# Designing an antibody Fv against a ThiS family protein

The target was a ThiS family protein from Halobellus limi.

Target sequence: MDVTVYGPLRSATGGKRVSVDFEGGTVRDAVDAVVAAYPRAEGHLFGDDGRLASSVRLAVDGTAAEPDDPCPADASLSIHPAMRGG

Starting Fv, numbered sequentially along each chain: VH: EVQLQESGPGLAKPSQTLSLTCSVTGSSVTKILVNWIRKFPGNKLEYMGYISGRGYTDYNPSLKSQISITRDTSKNHYYLQLNSVTTEDTATYYCARDKKQVDVLDVWGTGTTVTVSS VL: DIVLTQSPASLPVSLGQRATISCRASKSDDDEGVDPLHWYQQKPGQPPKPLIYLVSNLASGVPARFSGSGSGTDFTLNIHPVEEEDAATYYCQHLWAQPITFGGGTKLEIK

In silico complex, binder last:
Amino acid sequence: MDVTVYGPLRSATGGKRVSVDFEGGTVRDAVDAVVAAYPRAEGHLFGDDGRLASSVRLAVDGTAAEPDDPCPADASLSIHPAMRGG
Amino acid sequence: EVQLQESGPGLAKPSQTLSLTCSVTGSSVTKILVNWIRKFPGNKLEYMGYISGRGYTDYNPSLKSQISITRDTSKNHYYLQLNSVTTEDTATYYCARDKKQVDVLDVWGTGTTVTVSS
Amino acid sequence: DIVLTQSPASLPVSLGQRATISCRASKSDDDEGVDPLHWYQQKPGQPPKPLIYLVSNLASGVPARFSGSGSGTDFTLNIHPVEEEDAATYYCQHLWAQPITFGGGTKLEIK
């Protein structure tokens, strides 16, 4: 799975475009696969309750996506991280 | 308030395994990402590695064959193990938390000094 | 590995003057976003504490006489006016490649 990351999230991945092993599932499963490969990404994407922050924006193959949407194993995932509050 | 505190043997001999503990209060080891950093004599800092809230680890490649970072969620402790130490591993060892979204090390323990000597 | 070179290694300064500390990276972040470069202050007998994050943002409780700037490979920490309590060692840190590395430190001394 090809992943494009934006903003400060790039410090967690060490680059804008990365490749992550993913067997398919939901968009949430794809995000969890990114965190497994790049654990520093967790603090940019998830709140203390373990939920994906509502300000995170996701796209699959160029189309805006929600966490429960399907994500094929060979998809291209784009992630815009939570904006820093206050 | 999150607080971190290291503890260790103070003294180790060459070829031994060094084992350090980082205790956590004010949060759970499952909710924070903790890094290990050491400061050598001469004031140089070396980043050693981390363990995430989900339990994933990553290590400085220079230490990869010697280092293990683990945790005990019931005791709320982190552990650092460094195998086959030499006198060059003499340092003050710190555990430090990443601040979410920015990854600055915002909370540090007070450090534990380990001297490796015959 | 990315090497962060701090200069000067030792910086004597008079109270009320400006202190300028340089951090130069051997390779830039090839990203047009915010550079993940941080500064830490360490006083004798204490752990490091965060001073500035993401180049120019003051950490909590840090007085406005501290400021950070820079981009690419060249970053600067400024202290103006210098106070007695600022005597410490200062470190920069990058996070745009693995392994994460620190600068060699700059010891600020009050004349």

All structures and binding effects described here came from computational prediction, not from laboratory measurement.

## Round 1: VH S52T

VH S52, in CDR-H2, grazed target P39 and E42. The predicted result of taking on S52T was weaker binding, so the starting design remained the current lead. No reliable pose emerged, which left the cause unclear.

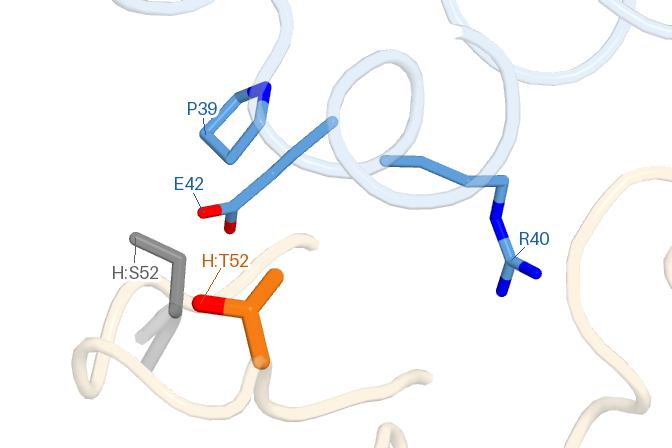
VH S52T near target P39, R40 and E42, with the old side chain gray, the new one orange and target residues blue. In every panel, a dashed line is a polar contact in that particular model; the description keeps to bonds found in a majority of the models.

## Round 2: VH N35W / VL E32D

VH N35 (CDR-H1) hydrogen-bonded to target R40, while VL E32 (CDR-L1) brushed target R10. The doubly swapped form was predicted to grip more tightly and became the current lead.

Neither new residue made steady contact. Target R40 lost its contacts with VH L33, Y47 and D98, but hydrogen bonds formed from VH Y50 to the target P39 backbone and from VH S52 and G53 to target E42. The pair may have reseated the Fv in favor of CDR-H2.

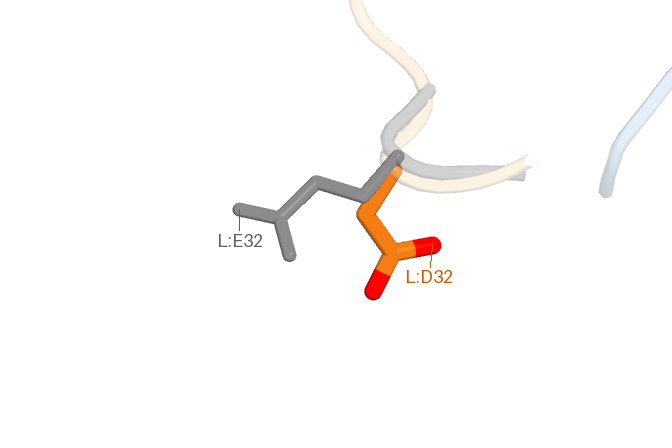
VL E32D, with the old binder laid onto the new pose.

## Round 3: VH G53A

VH G53 (CDR-H2) hydrogen-bonded through its backbone to target E42. With G53A, the modeled association seemed to improve, and the swap was kept.

Alanine preserved that bond, although VH R54 lost its salt bridge to target E42. Being less flexible than glycine, alanine may have steadied the loop.

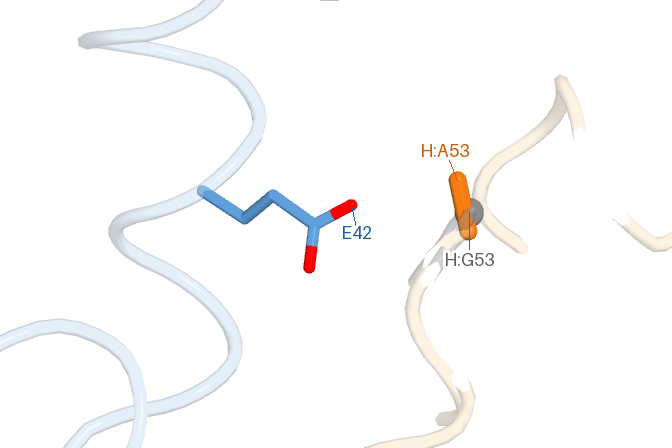
VH G53A beside target E42.

## Round 4: VH L33F

VH L33 (CDR-H1) lightly touched target E42 and G43. Once L33F was introduced, the Fv became a weaker binder in the prediction, and the swap was dropped.

Phenylalanine packed against both residues, but the VH Y50 bond to target P39 and a VH D58 salt bridge to target R40 disappeared. With the bulky VH W35 nearby, the ring may have fitted only at its neighbors' expense.

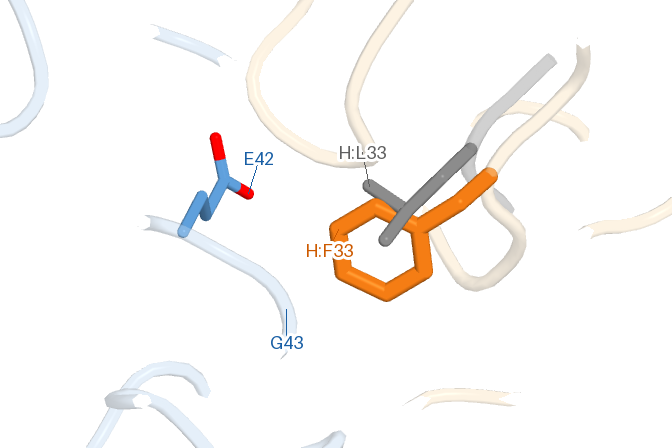
VH L33F beside target E42 and G43.

## Round 5: VL D29N/V34I

In CDR-L1, VL D29 formed a salt bridge with target R10, and VL V34 had no stable contact. The modeled pair appeared to leave binding unaffected and was not kept.

Neither replacement held onto the target. The bridge seemed dispensable, perhaps because the loop had other acidic residues.

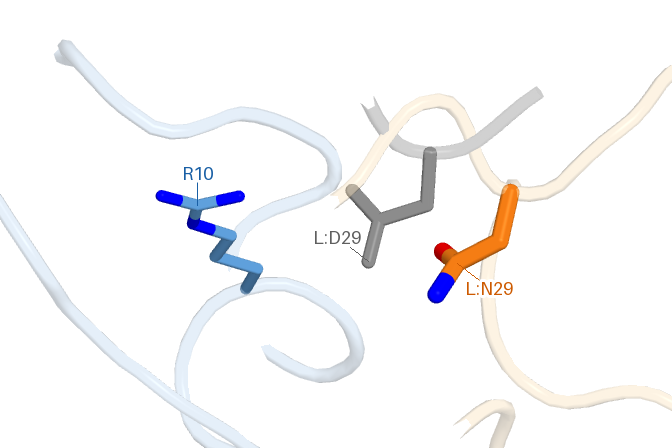
VL D29N near target R10.

## Round 6: VH Q101R / VL P36E/L37Y

VH Q101 (CDR-H3) used its backbone to hydrogen-bond with target G43 and H44, while VL P36 and L37 (CDR-L1) had no steady partners. Taking on all three swaps improved predicted binding, and they were carried forward.

VH R101 kept those bonds, added others to the target G43 and F46 backbone, and lay against target A82 and R84. VL E36 only grazed target P8, VL Y37 made no lasting contact, and VH D58 lost its bridge to target R40. Arginine's reach and hydrogen-bond donors suit exposed backbone carbonyls, but its contribution was not isolated.

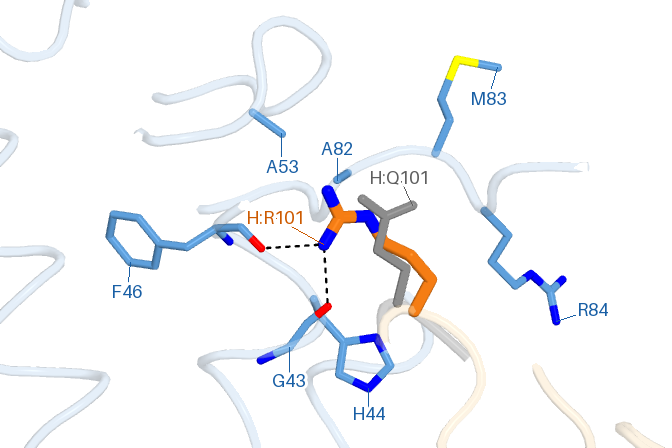
VH Q101R among target G43, H44, F46, A82 and R84.

## Round 7: VH W35N / VL E36P

VH W35 had no steady contact, and VL E36 skimmed target P8. The form with both starting residues restored was predicted to grip far less tightly and was discarded.

VH N35 and Y47 again bonded to target R40, and VL P36 rested on target S11. However, VH S52 and A53 let go of target E42, a loss that may have outweighed those gains.

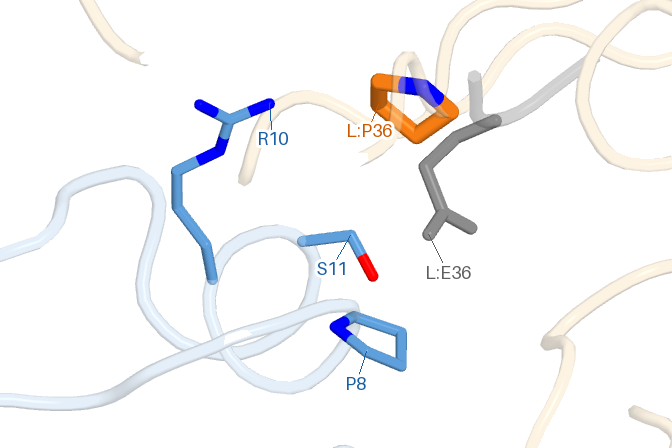
VL E36P near target P8, R10 and S11.

## Round 8: VH Y56W / VL V34Y/L95Q

VH Y56 (CDR-H2) covered target V35, A36 and P39. VL V34 brushed target G7, and the VL L95 backbone (CDR-L3) bonded to target S11. With these swaps, the computed association seemed to deteriorate, so the current lead stood.

VH W56 covered the same patch and VL Y34 packed against target G7, P8 and R84, but VL Q95 lost the hydrogen bond. That loss may have mattered, though no single swap could be blamed.

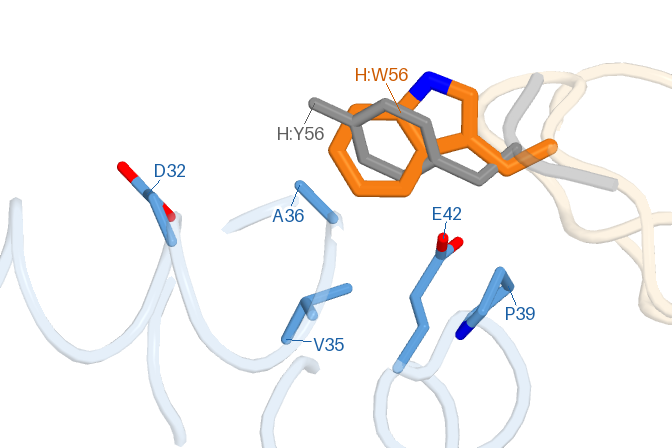
VH Y56W beside target V35, A36 and P39.

## Round 9: VH W35N

VH W35 still lacked a stable target partner. Once W35N was introduced alone, the Fv became a far weaker predicted binder, so tryptophan stayed.

As in round 7, VH N35 and Y47 bonded to target R40 while VH S52 and A53 released target E42. In this background, tryptophan apparently helped indirectly, perhaps by setting how CDR-H2 met the target.

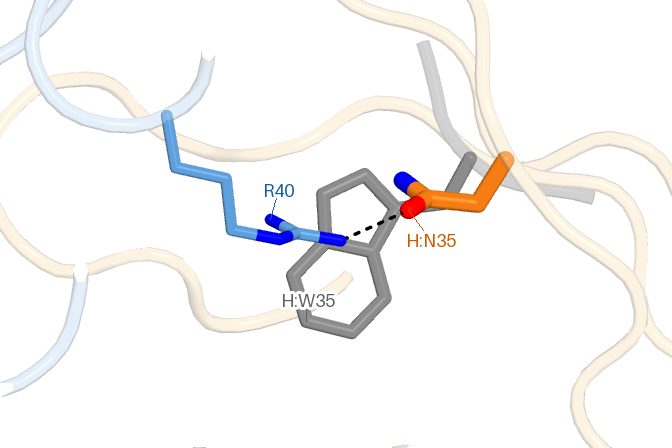
VH W35N beside target R40.

## Round 10: VH R101N / VL L95Y

VH R101 contacted target G43, H44, F46, A82 and R84, and VL L95 bonded to target S11. When modeled, the pair appeared to impair binding and was dropped.

VH N101 bonded to target H44, M83 and R84 but no longer to G43 or F46. VL Y95 kept its backbone bond and leaned on target R40. Asparagine's shorter reach was a plausible cost, though the tyrosine could also have contributed.

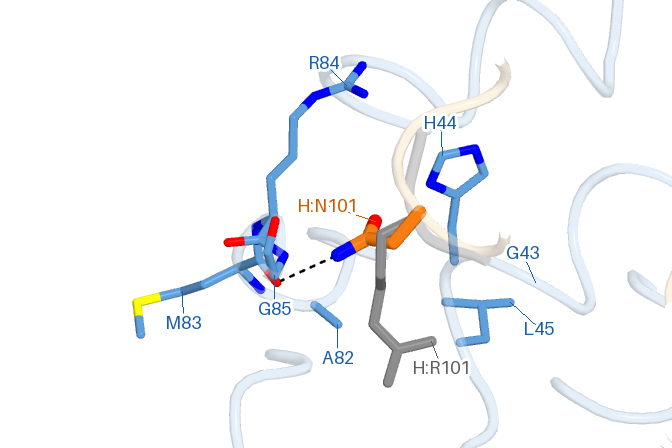
VH R101N among target G43, H44, M83 and R84.

## Round 11: VL V34A

VL V34 made only glancing contact with target G7. Taking on V34A brought essentially no change in predicted binding, and valine stayed. Alanine just reached target R10, suggesting that neither side chain contributed much here.

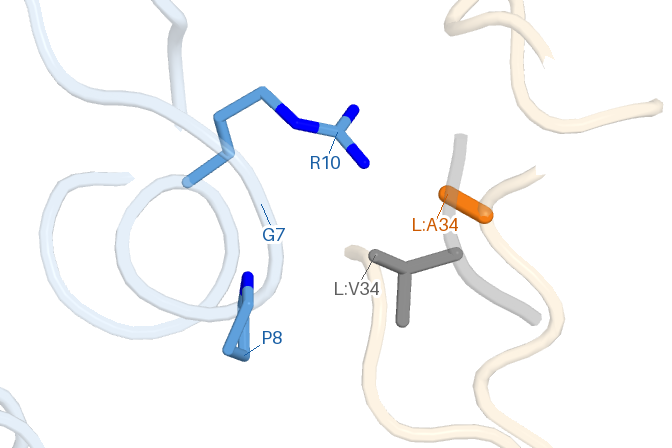
VL V34A near target G7, P8 and R10.

## Round 12: VL W96R

VL W96 (CDR-L3) grazed target S11. The W96R form was predicted to grip about as tightly and was not adopted. Arginine made the same slight contact, so the position seemed tolerant in this pose.

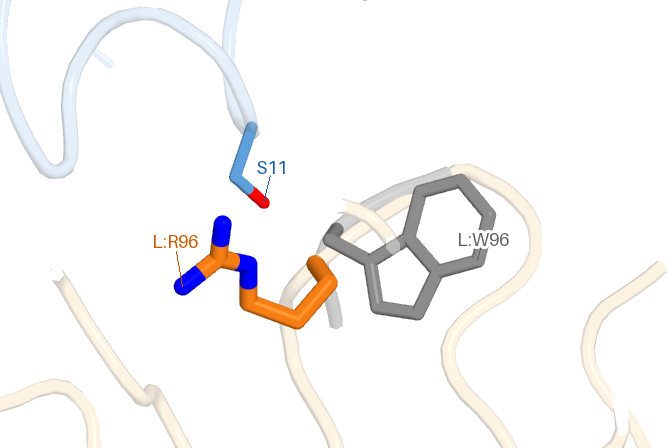
VL W96R near target S11.

## Round 13: VH K31T/D103F

VH K31 (CDR-H1) brushed target D48, while VH D103 (CDR-H3) formed a salt bridge with target R40 and a hydrogen bond with target H44. With K31T/D103F, the predicted association deteriorated sharply, and both were discarded.

No dependable pose was found. Putting a nonpolar ring where a carboxylate had served two polar partners was the likelier cause, but the swaps were not tested separately.

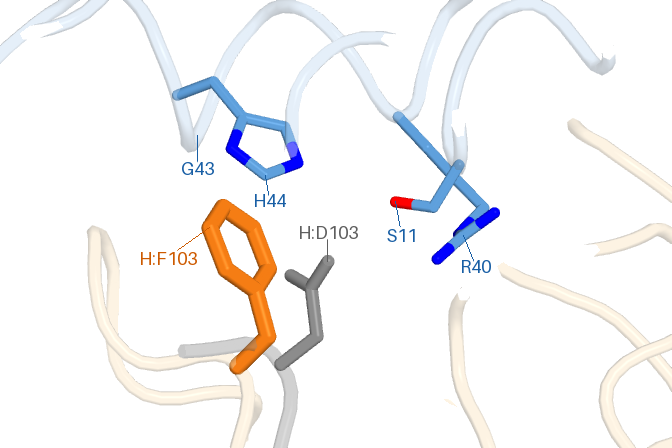
VH D103F near target S11, R40, G43 and H44.

## Round 14: VH V34L / VL P99L

Neither VH V34 (CDR-H1) nor VL P99 (CDR-L3) steadily touched the target. Once both leucines were introduced, the Fv became a tighter predicted binder and took over as the current lead.

The leucines made no stable contact either. However, VL V34 now packed against target R10 and S11, and VL L95 replaced VL I100 against target R40, suggesting that the loops had shifted.

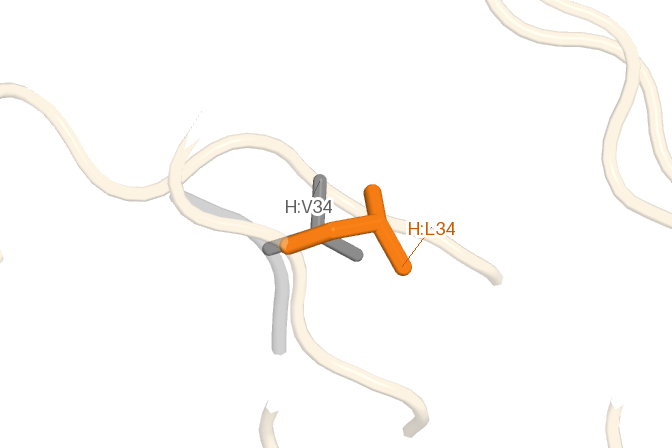
Close-up of VH V34L.

## Round 15: VL D31E

VL D31 (CDR-L1) lay against target R10 and formed a salt bridge with it. The modeled swap appeared to leave binding unaffected, so aspartate stayed.

Glutamate made no steady contact, and VL V34 came away from target S11. As in round 5, a single bridge to target R10 seemed expendable.

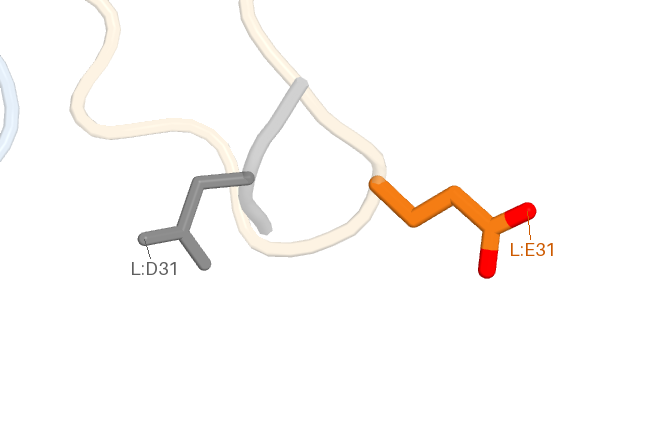
VL D31E, with the old binder laid onto the new pose.

## Round 16: VH L33F/W35N

VH L33 lightly touched target E42 and G43, and VH W35 now grazed target R40. The predicted result of taking on L33F/W35N was improved binding, and both were kept.

VH F33 had no stable contact, but VH N35, Y47 and D98 all engaged target R40. VH D103 lost its bridge to that arginine, and VH Y50 its bond to target P39. Each swap had hurt alone in an earlier lead. Shrinking VH position 35 may have made room for the ring at 33, although the round 14 leucines could also have changed the context.

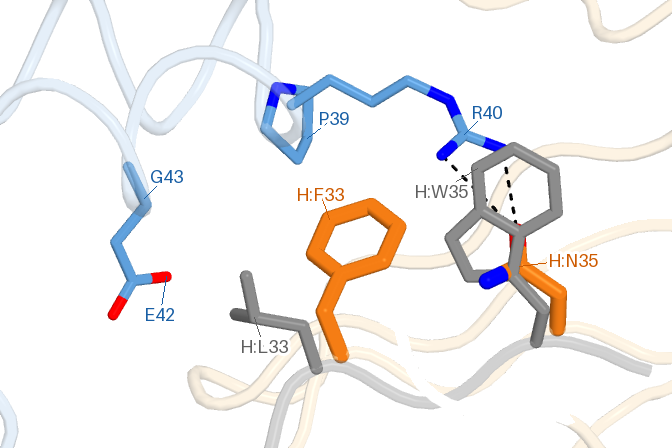
VH L33F/W35N near target P39, R40, E42 and G43.

## The best design and what this target wants

Round 16 gave the best design, with a confidently modeled interface and far better predicted binding than the start.

Final sequence: VH: EVQLQESGPGLAKPSQTLSLTCSVTGSSVTKIFLNWIRKFPGNKLEYMGYISARGYTDYNPSLKSQISITRDTSKNHYYLQLNSVTTEDTATYYCARDKKRVDVLDVWGTGTTVTVSS VL: DIVLTQSPASLPVSLGQRATISCRASKSDDDDGVDEYHWYQQKPGQPPKPLIYLVSNLASGVPARFSGSGSGTDFTLNIHPVEEEDAATYYCQHLWAQLITFGGGTKLEIK

It differed from the start by VH L33F/V34L/G53A/Q101R and VL E32D/P36E/L37Y/P99L.

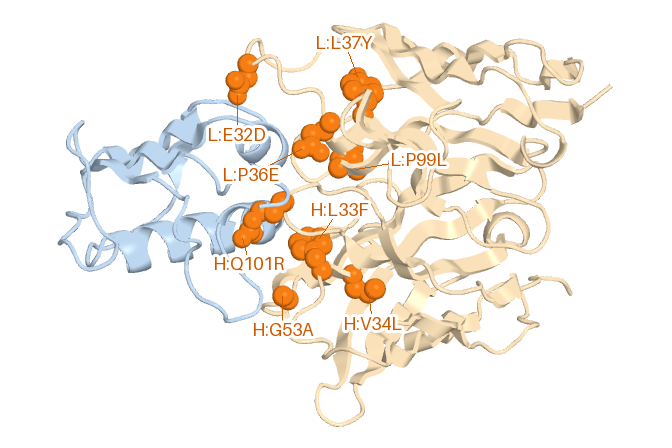
The final complex, with the target pale blue, the binder pale orange and side chains that differ from the start as orange spheres.

The predictions favored surrounding target R40 with polar and acidic partners, finally VH N35, Y47 and D98, backed by CDR-L3 packing. They also favored designs with tyrosines at VH 50 and 56 over target P39, a long hydrogen-bond donor at VH 101 for the target G43 and F46 backbone, and aspartate at VH 103 beside target H44. Alanine was preferred to glycine at VH 53. Basic VH R54 and K100 met target D32 and D48, while acidic CDR-L1 faced target R10, where individual bridges seemed dispensable.

The predictions argued against threonine at VH 52 and, less certainly, against shortening VH R101 or making VH D103 nonpolar. Extra aromatic packing was no guarantee of a gain. VH 33 and 35 were best chosen together, since phenylalanine and asparagine there were favored only in combination.